# Editing an antibody Fv against an MmcQ/YjbR family DNA-binding protein

Target, an MmcQ/YjbR family DNA-binding protein: MNTADFRRIALSFEGAEEGSHMGSPDFRVGGRIFATLAAQKQGYGNLLLTPEQQADFVSELPEIFLPVPGGWGRMGATHVRLAAANEDVLTGALRTAWNRRVEKNKSTKKARSPGAKRR

Starting Fv, numbered sequentially along each chain: VH: QVQLVQSGAEVKKPGSSVKVSCKASGGSLDSDENSWVRQAPGQGLEYLGEVAIYPDFTNYNKKFKGRVTITADKSTSTAYMELSSLRSEDTAVYYCARIKWNEDIDYYEFDYWGQGTMVTVSS VL: DVVMTQSPLSLPVTLGQPASISCRSSQSLRYSNGLTLLNWFQQRPGQSPRRLIYKASTRASGVPDRFSGSGSGTDFTLKISRVEAEDVGVYYCMQDLTVIITFGQGTKLEIK

Computed backbone of the complex, before any changes:
């Protein structure tokens, strides 16, 4: 797969929108990032996963998935080697990242008073 | 080579706040992370938290109960650590460190540290 | 949080003799890809920390080969084959597996 494929699949999910940072695309749902192409020059897509989700992907497919360095990686952010991924693997991984963000957005809204908006 | 230069020593009263700066020079791009570690006199190292310039991740050690705020200013290549509601036990040297990927070893480095900033909290 | 326990906390050593420092973690530091996320740091008097060892046994760039790390799971050891005067300082183990990084208490190495 390549960056165009990553972009196409990321935007296929409900409510997904493209943003940018320093000339690199990122992908958002409810205004919050679930995936980025900030590491595209190294051949990676980035997925915002939980630490548990990251561990599953890295253990099952270590030639495709590796942690982002440092604190990002400790919090679950994960590189996908685009050249090594096929469409089914990439779609499943991007859906996991999108769904994590959707579920976190719901939990944040439930924690607020009725009628309150994200600040 | 990344070099990290921290702001100077500070003396503070209990209940006040301190903001320590950490300016990067040389080499690093906005993909790096800035970590903060402290060391009380004669004591060990304690992790406070970190910030990634992009995406705007922050992570705080819950031990500090929201007293720590870590920020970064990309335009000046400067990270900041603010500790509020200071207590005498917050007297320590505060270090910033940079985490960066090293392609030659296919692993990250945790090898760039500031010189430390002494913060003394006394009445 | 992962508790890191070092032994001994004070280590007087005769110059030229070996030294050994133990570190135990409250949980396995083995990551799901097989890596062991255990680091050793040296802090010389009046200096910032310096990483000696990462991934339990890999020496960082510029670290002399008299330093070696070993261990897996929860039990780790830093060895210095022949202590030199420049090795005086405090040694810390550190885990970076979990969200909150944690350090051992430190081992103060002194020449006796």

Every structure and binding outcome here is a prediction from a modeled interface, not a measurement.

## The heavy-chain loops around target W72 and R74

The first variant made the edit heavy S28->N, at a CDR-H1 serine with no lasting target contact. Predicted binding was essentially unchanged, and the starting design remained the baseline. The asparagine only grazed target M22, probably too lightly to matter.

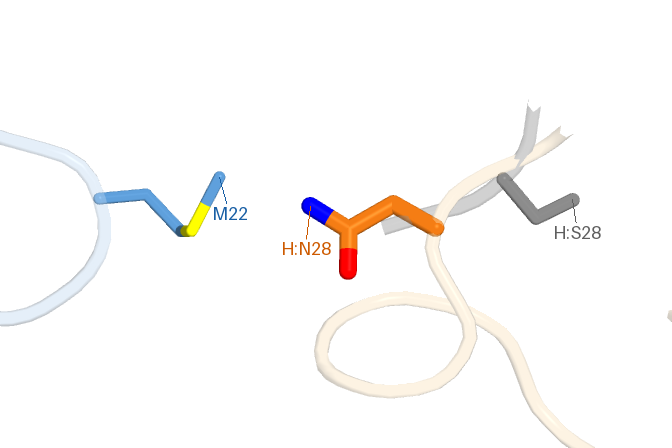
Heavy S28->N near target M22, with the old side chain gray, the new one orange and the target blue. Only one of the repeated predictions is pictured each time, with dashes for its possible hydrogen bonds; a bond that most other predictions lack is treated as absent in the text.

The next variant combined heavy P55->G, light N33->I and light D96->T. The proline had rested against target W72, while light N33 and D96 had brushed target V58 and R74, respectively. This variant was expected to be a far weaker binder and was dropped. It could not be placed reliably on the target. Glycine may have removed packing surface and loosened CDR-H2, though the light-chain edits could share the blame.

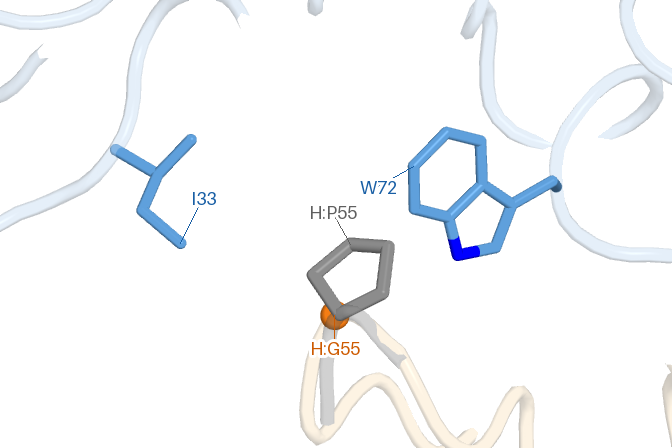
Heavy P55->G, overlaid on the baseline pose beside target I33 and W72.

Heavy P55->L came with heavy I99->L and D106->N. Here the proline had met target W72, the isoleucine had skimmed target G70 and R74, and the aspartate had no regular partner. The variant came out about level in the prediction, so the baseline stood. In a shifted pose, heavy L55 lay against target L48 and W72, and heavy N106 met target Q42. Heavy D56 gained a salt bridge to target R101, but heavy F57 left target W72, so gains and losses may have canceled.

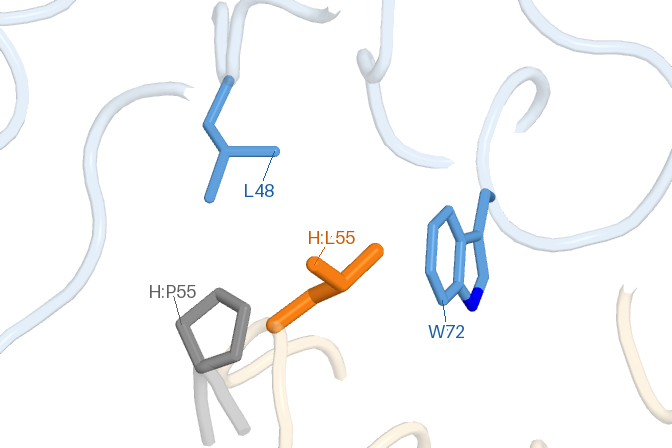
Heavy P55->L with target L48 and W72.

Heavy E50->R reversed the charge of a residue that had formed a salt bridge with target R74. The variant was predicted to bind more weakly and was set aside. No dependable pose emerged, most likely because attraction to the target arginine had become repulsion.

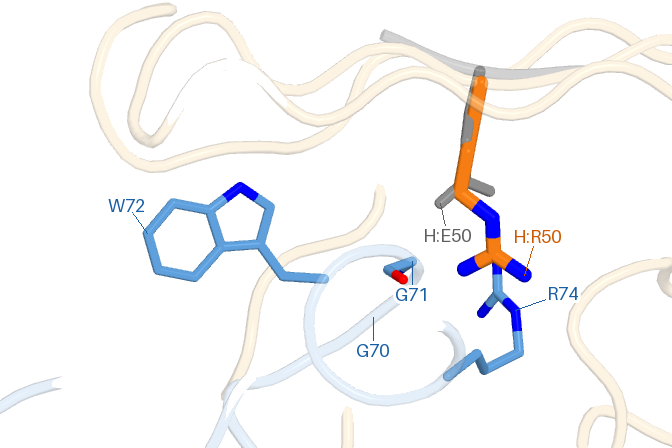
Heavy E50->R, overlaid on the baseline pose near target G71, W72 and R74.

Heavy A52->I was joined by light G34->T and T98->H. The alanine had just reached target W72, the glycine had no stable contact, and the threonine had grazed target R74. This combination came out ahead in the prediction and became the baseline. Heavy I52 fitted against target G71 and W72, while the light-chain edits added no contacts. Heavy E33 traded a hydrogen bond to the target W72 backbone for a salt bridge to target R74, heavy D30 hydrogen-bonded to target H21, and heavy F57 reached target A77. Isoleucine plausibly filled a hydrophobic gap, although its effect was not isolated.

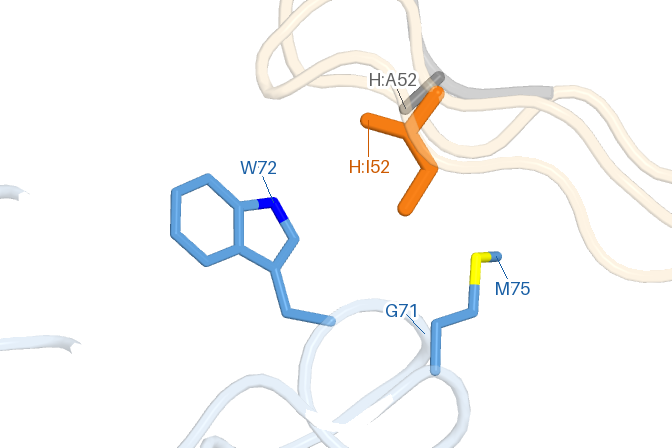
Heavy A52->I with target G71, W72 and M75.

Heavy Y54->W replaced a tyrosine that had lain against target H21, I33 and W72 and hydrogen-bonded to target D26. Weaker binding was predicted, and the tyrosine stayed. Tryptophan touched the same residues plus target T36, but made no hydrogen bond to target D26, and the bond from heavy D30 to target H21 also disappeared. Extra surface apparently could not replace well-placed polar contacts.

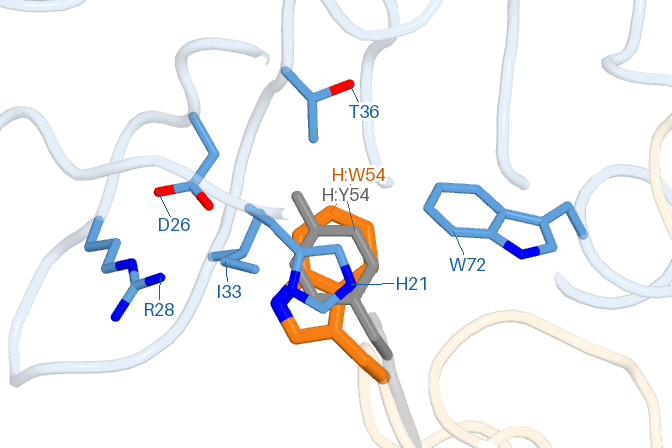
Heavy Y54->W among target H21, D26, I33, T36 and W72.

## The light-chain loops and the charged contacts

Light L97->I altered a CDR-L3 leucine in marginal contact with target R74. The prediction showed no real change, and the baseline was retained. Isoleucine made the same faint contact, suggesting that branching mattered little here.

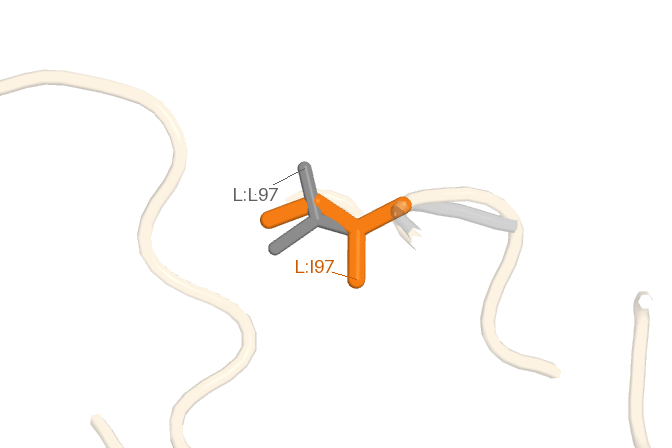
Light L97->I, with no target residue near enough to draw.

Another variant carried heavy S31->T, heavy D56->K and light I101->L. The serine had brushed target H21 and W72, the aspartate had formed a salt bridge with target R32, and the isoleucine had leaned on target R74. It came out behind in the prediction and was discarded. The Fv adopted a different pose, in which neither new heavy residue held a contact and light L101 scarcely reached target R74. Reversing the charge opposite target R32 was a plausible cause, though not separately tested.

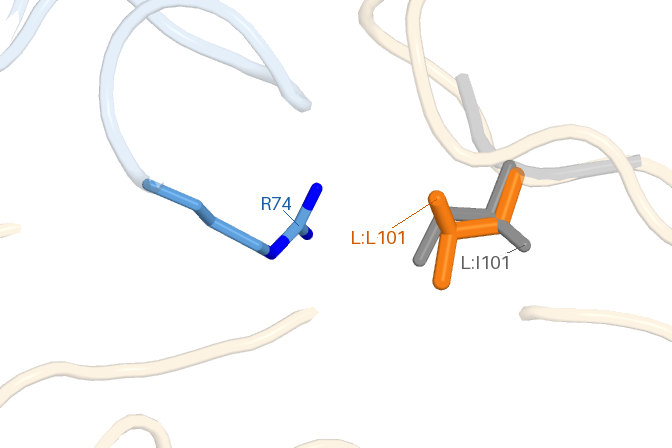
Light I101->L beside target R74.

Heavy E33->R, heavy P55->R and light I101->T were made together. The glutamate had hydrogen-bonded to the target G71 backbone and paired with target R74, which the isoleucine also touched. The proline had nestled among target I33, L48 and W72. Predicted to bind far more weakly, the variant was not kept. Its pose was uncertain, but one arginine may have repelled target R74 while the other crowded a hydrophobic patch.

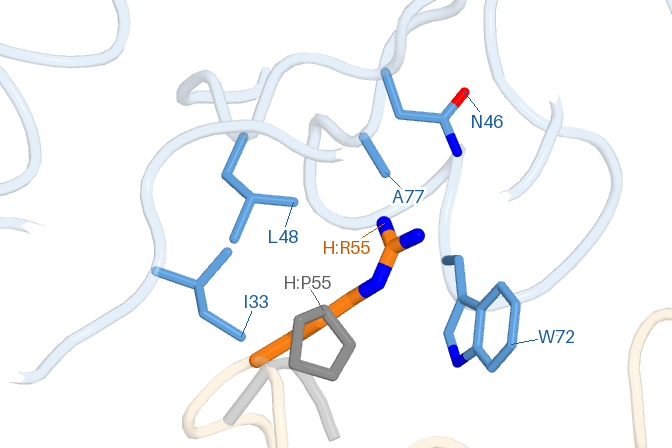
Heavy P55->R with target I33, L48 and W72.

Heavy E33->L accompanied heavy T58->Y and light Y31->T. The glutamate had engaged target G71 and R74, the threonine had skimmed target M75, and the tyrosine had rested on target P67 and hydrogen-bonded to its backbone. The result was expected to be a weaker binder, leaving the baseline in place. The pose shifted, and heavy L33 met target G71 and W72 but could form no salt bridge. Heavy Y58 only grazed target M75 and R119, and light T31 held no contact. Either lost polar interaction could have contributed.

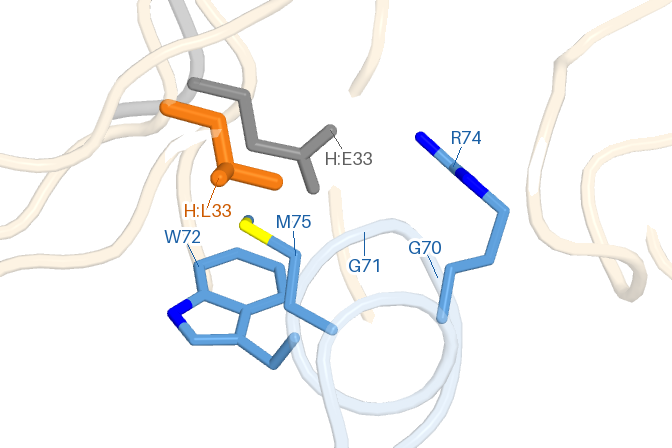
Heavy E33->L near target G71, W72 and R74.

Light L37->Y changed a CDR-L1 residue that had no persistent contact with the target. The variant was predicted to bind more tightly and became the baseline. The tyrosine made no such contact either. However, heavy W101 now touched target G70, heavy Y108 hydrogen-bonded to that glycine's backbone, and heavy D56 gained a salt bridge to target R101. The larger ring may have acted indirectly by positioning CDR-H3.

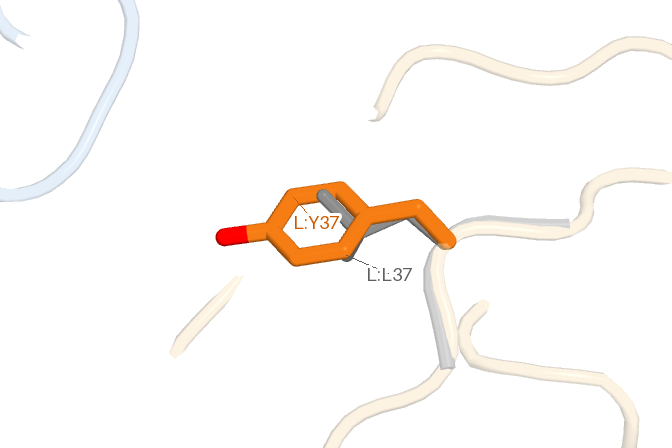
Light L37->Y, with no target residue within drawing distance.

## CDR-H2 and its neighbors

Heavy D30->A, D56->L and F57->L formed the next variant. Heavy D30 had hydrogen-bonded to target H21, heavy D56 had paired with target R32 and R101, and heavy F57 had covered target L48, W72, M75 and A77. The variant fell far behind in the prediction and was dropped. Neither aspartate's replacement held a contact, heavy L57 reached only target M75, and light V99 lost its backbone hydrogen bond to target R74. Lost polar bonds or reduced packing could each have been responsible.

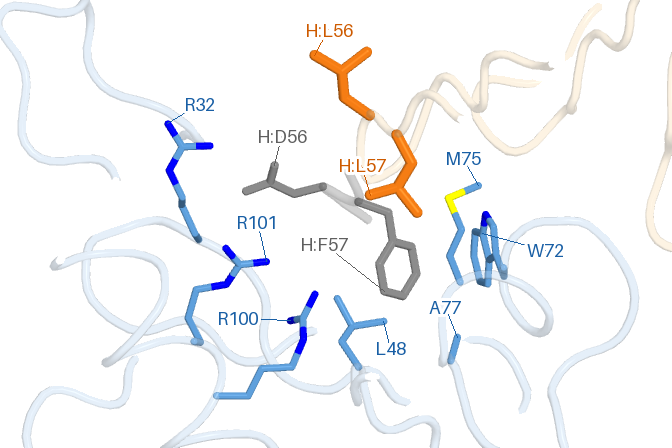
Heavy F57->L and D56->L with target R32, L48, W72, M75 and R101.

Heavy E33->Q, E50->Y and P55->M replaced both glutamates paired with target R74, along with the proline against target I33, L48 and W72. Much weaker binding was expected, and the baseline held. No trustworthy pose was found. Because heavy position 55 had earlier tolerated leucine, removal of the negative charges seemed a likelier cause than the methionine.

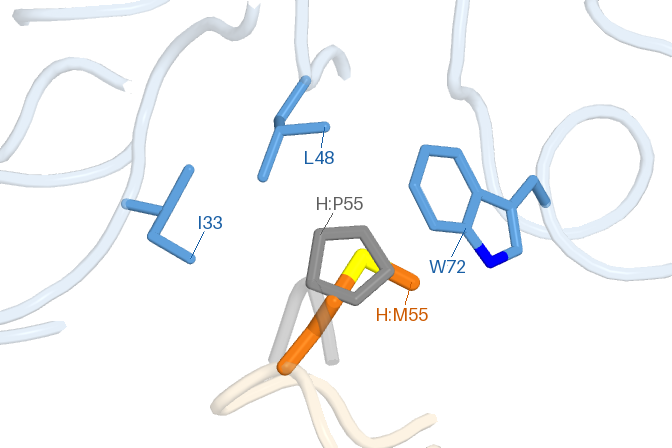
Heavy P55->M, overlaid on the baseline pose beside target I33, L48 and W72.

Heavy F57->L returned alongside heavy E103->P and light I101->R. The phenylalanine had spanned target L48, W72, M75 and A77, the glutamate had no regular partner, and the isoleucine had lain against target R74. This variant was expected to be a stronger binder and became the baseline. Heavy L57 touched target W72 and M75, heavy P103 held no contact, and light R101 sat near the like charge of target R74. Heavy D56 also lost its bridge to target R101. These contacts did not explain the gain, though proline might have stiffened CDR-H3. The result did suggest that the earlier loss with heavy L57 owed more to the missing aspartates.

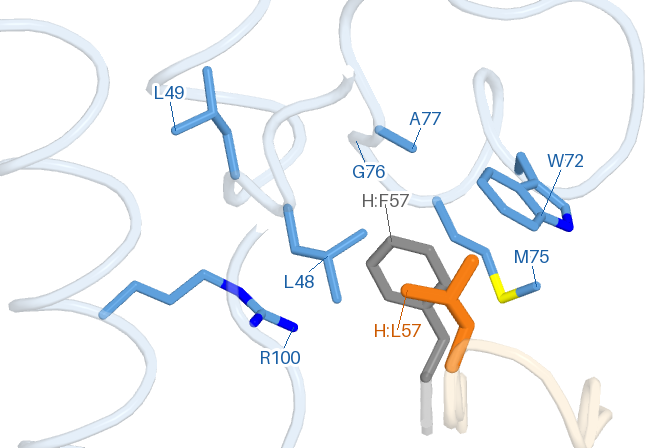
Heavy F57->L among target L48, W72, M75 and A77.

Heavy E33->I, heavy Y54->F and light R101->S were then combined. The glutamate had touched target G71 and paired with target R74, the tyrosine had hydrogen-bonded to target D26, and the arginine had sat close to target R74. The prediction put this variant far behind, and it was discarded. Heavy I33 still met target G71, and heavy F54 still covered target H21, I33 and W72, but the salt bridge and hydrogen bond were gone. Light S101 hardly reached target R74, which also lost its bond to the light V99 backbone. Once more, packing seemed unable to substitute for polar contacts.

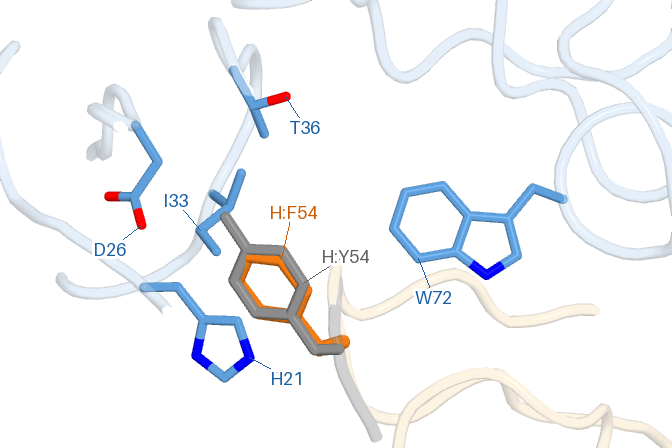
Heavy Y54->F with target H21, D26, I33 and W72.

## The whole interface

The best design carried heavy A52->I, F57->L and E103->P with light G34->T, L37->Y, T98->H and I101->R. It was predicted to bind far more tightly than the start, with a confidently modeled interface.

Its sequence: VH: QVQLVQSGAEVKKPGSSVKVSCKASGGSLDSDENSWVRQAPGQGLEYLGEVIIYPDLTNYNKKFKGRVTITADKSTSTAYMELSSLRSEDTAVYYCARIKWNPDIDYYEFDYWGQGTMVTVSS VL: DVVMTQSPLSLPVTLGQPASISCRSSQSLRYSNTLTYLNWFQQRPGQSPRRLIYKASTRASGVPDRFSGSGSGTDFTLKISRVEAEDVGVYYCMQDLHVIRTFGQGTKLEIK

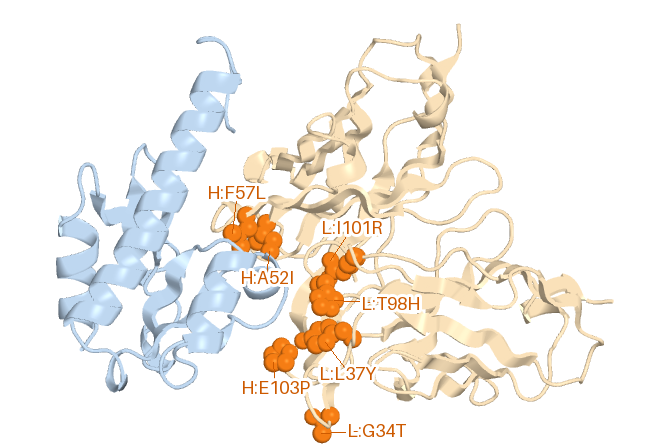
The final complex, with the target pale blue, the binder pale orange and side chains that differ from the start as orange spheres.

The predictions favored a hydrophobic CDR-H2 surface over target W72 and nearby target I33, L48 and M75, supplied by heavy I52, Y54, P55 and L57. Around it they favored specific polar partners: glutamates at heavy 33 and 50 for target R74, aspartate at heavy 56 for target R32, and the hydroxyl of heavy Y54 for target D26. Aromatic heavy W101 and Y108 covered the target loop at P69 and G70, perhaps supported by light Y37, while the light V99 backbone also held target R74.

The predictions disfavored variants that neutralized or reversed those acidic residues, or traded the heavy Y54 hydroxyl for packing alone. Glycine and arginine at heavy 55 also looked risky. Of these warnings, only heavy E50->R and Y54->W rested on single edits, and the rest were inferred from combinations.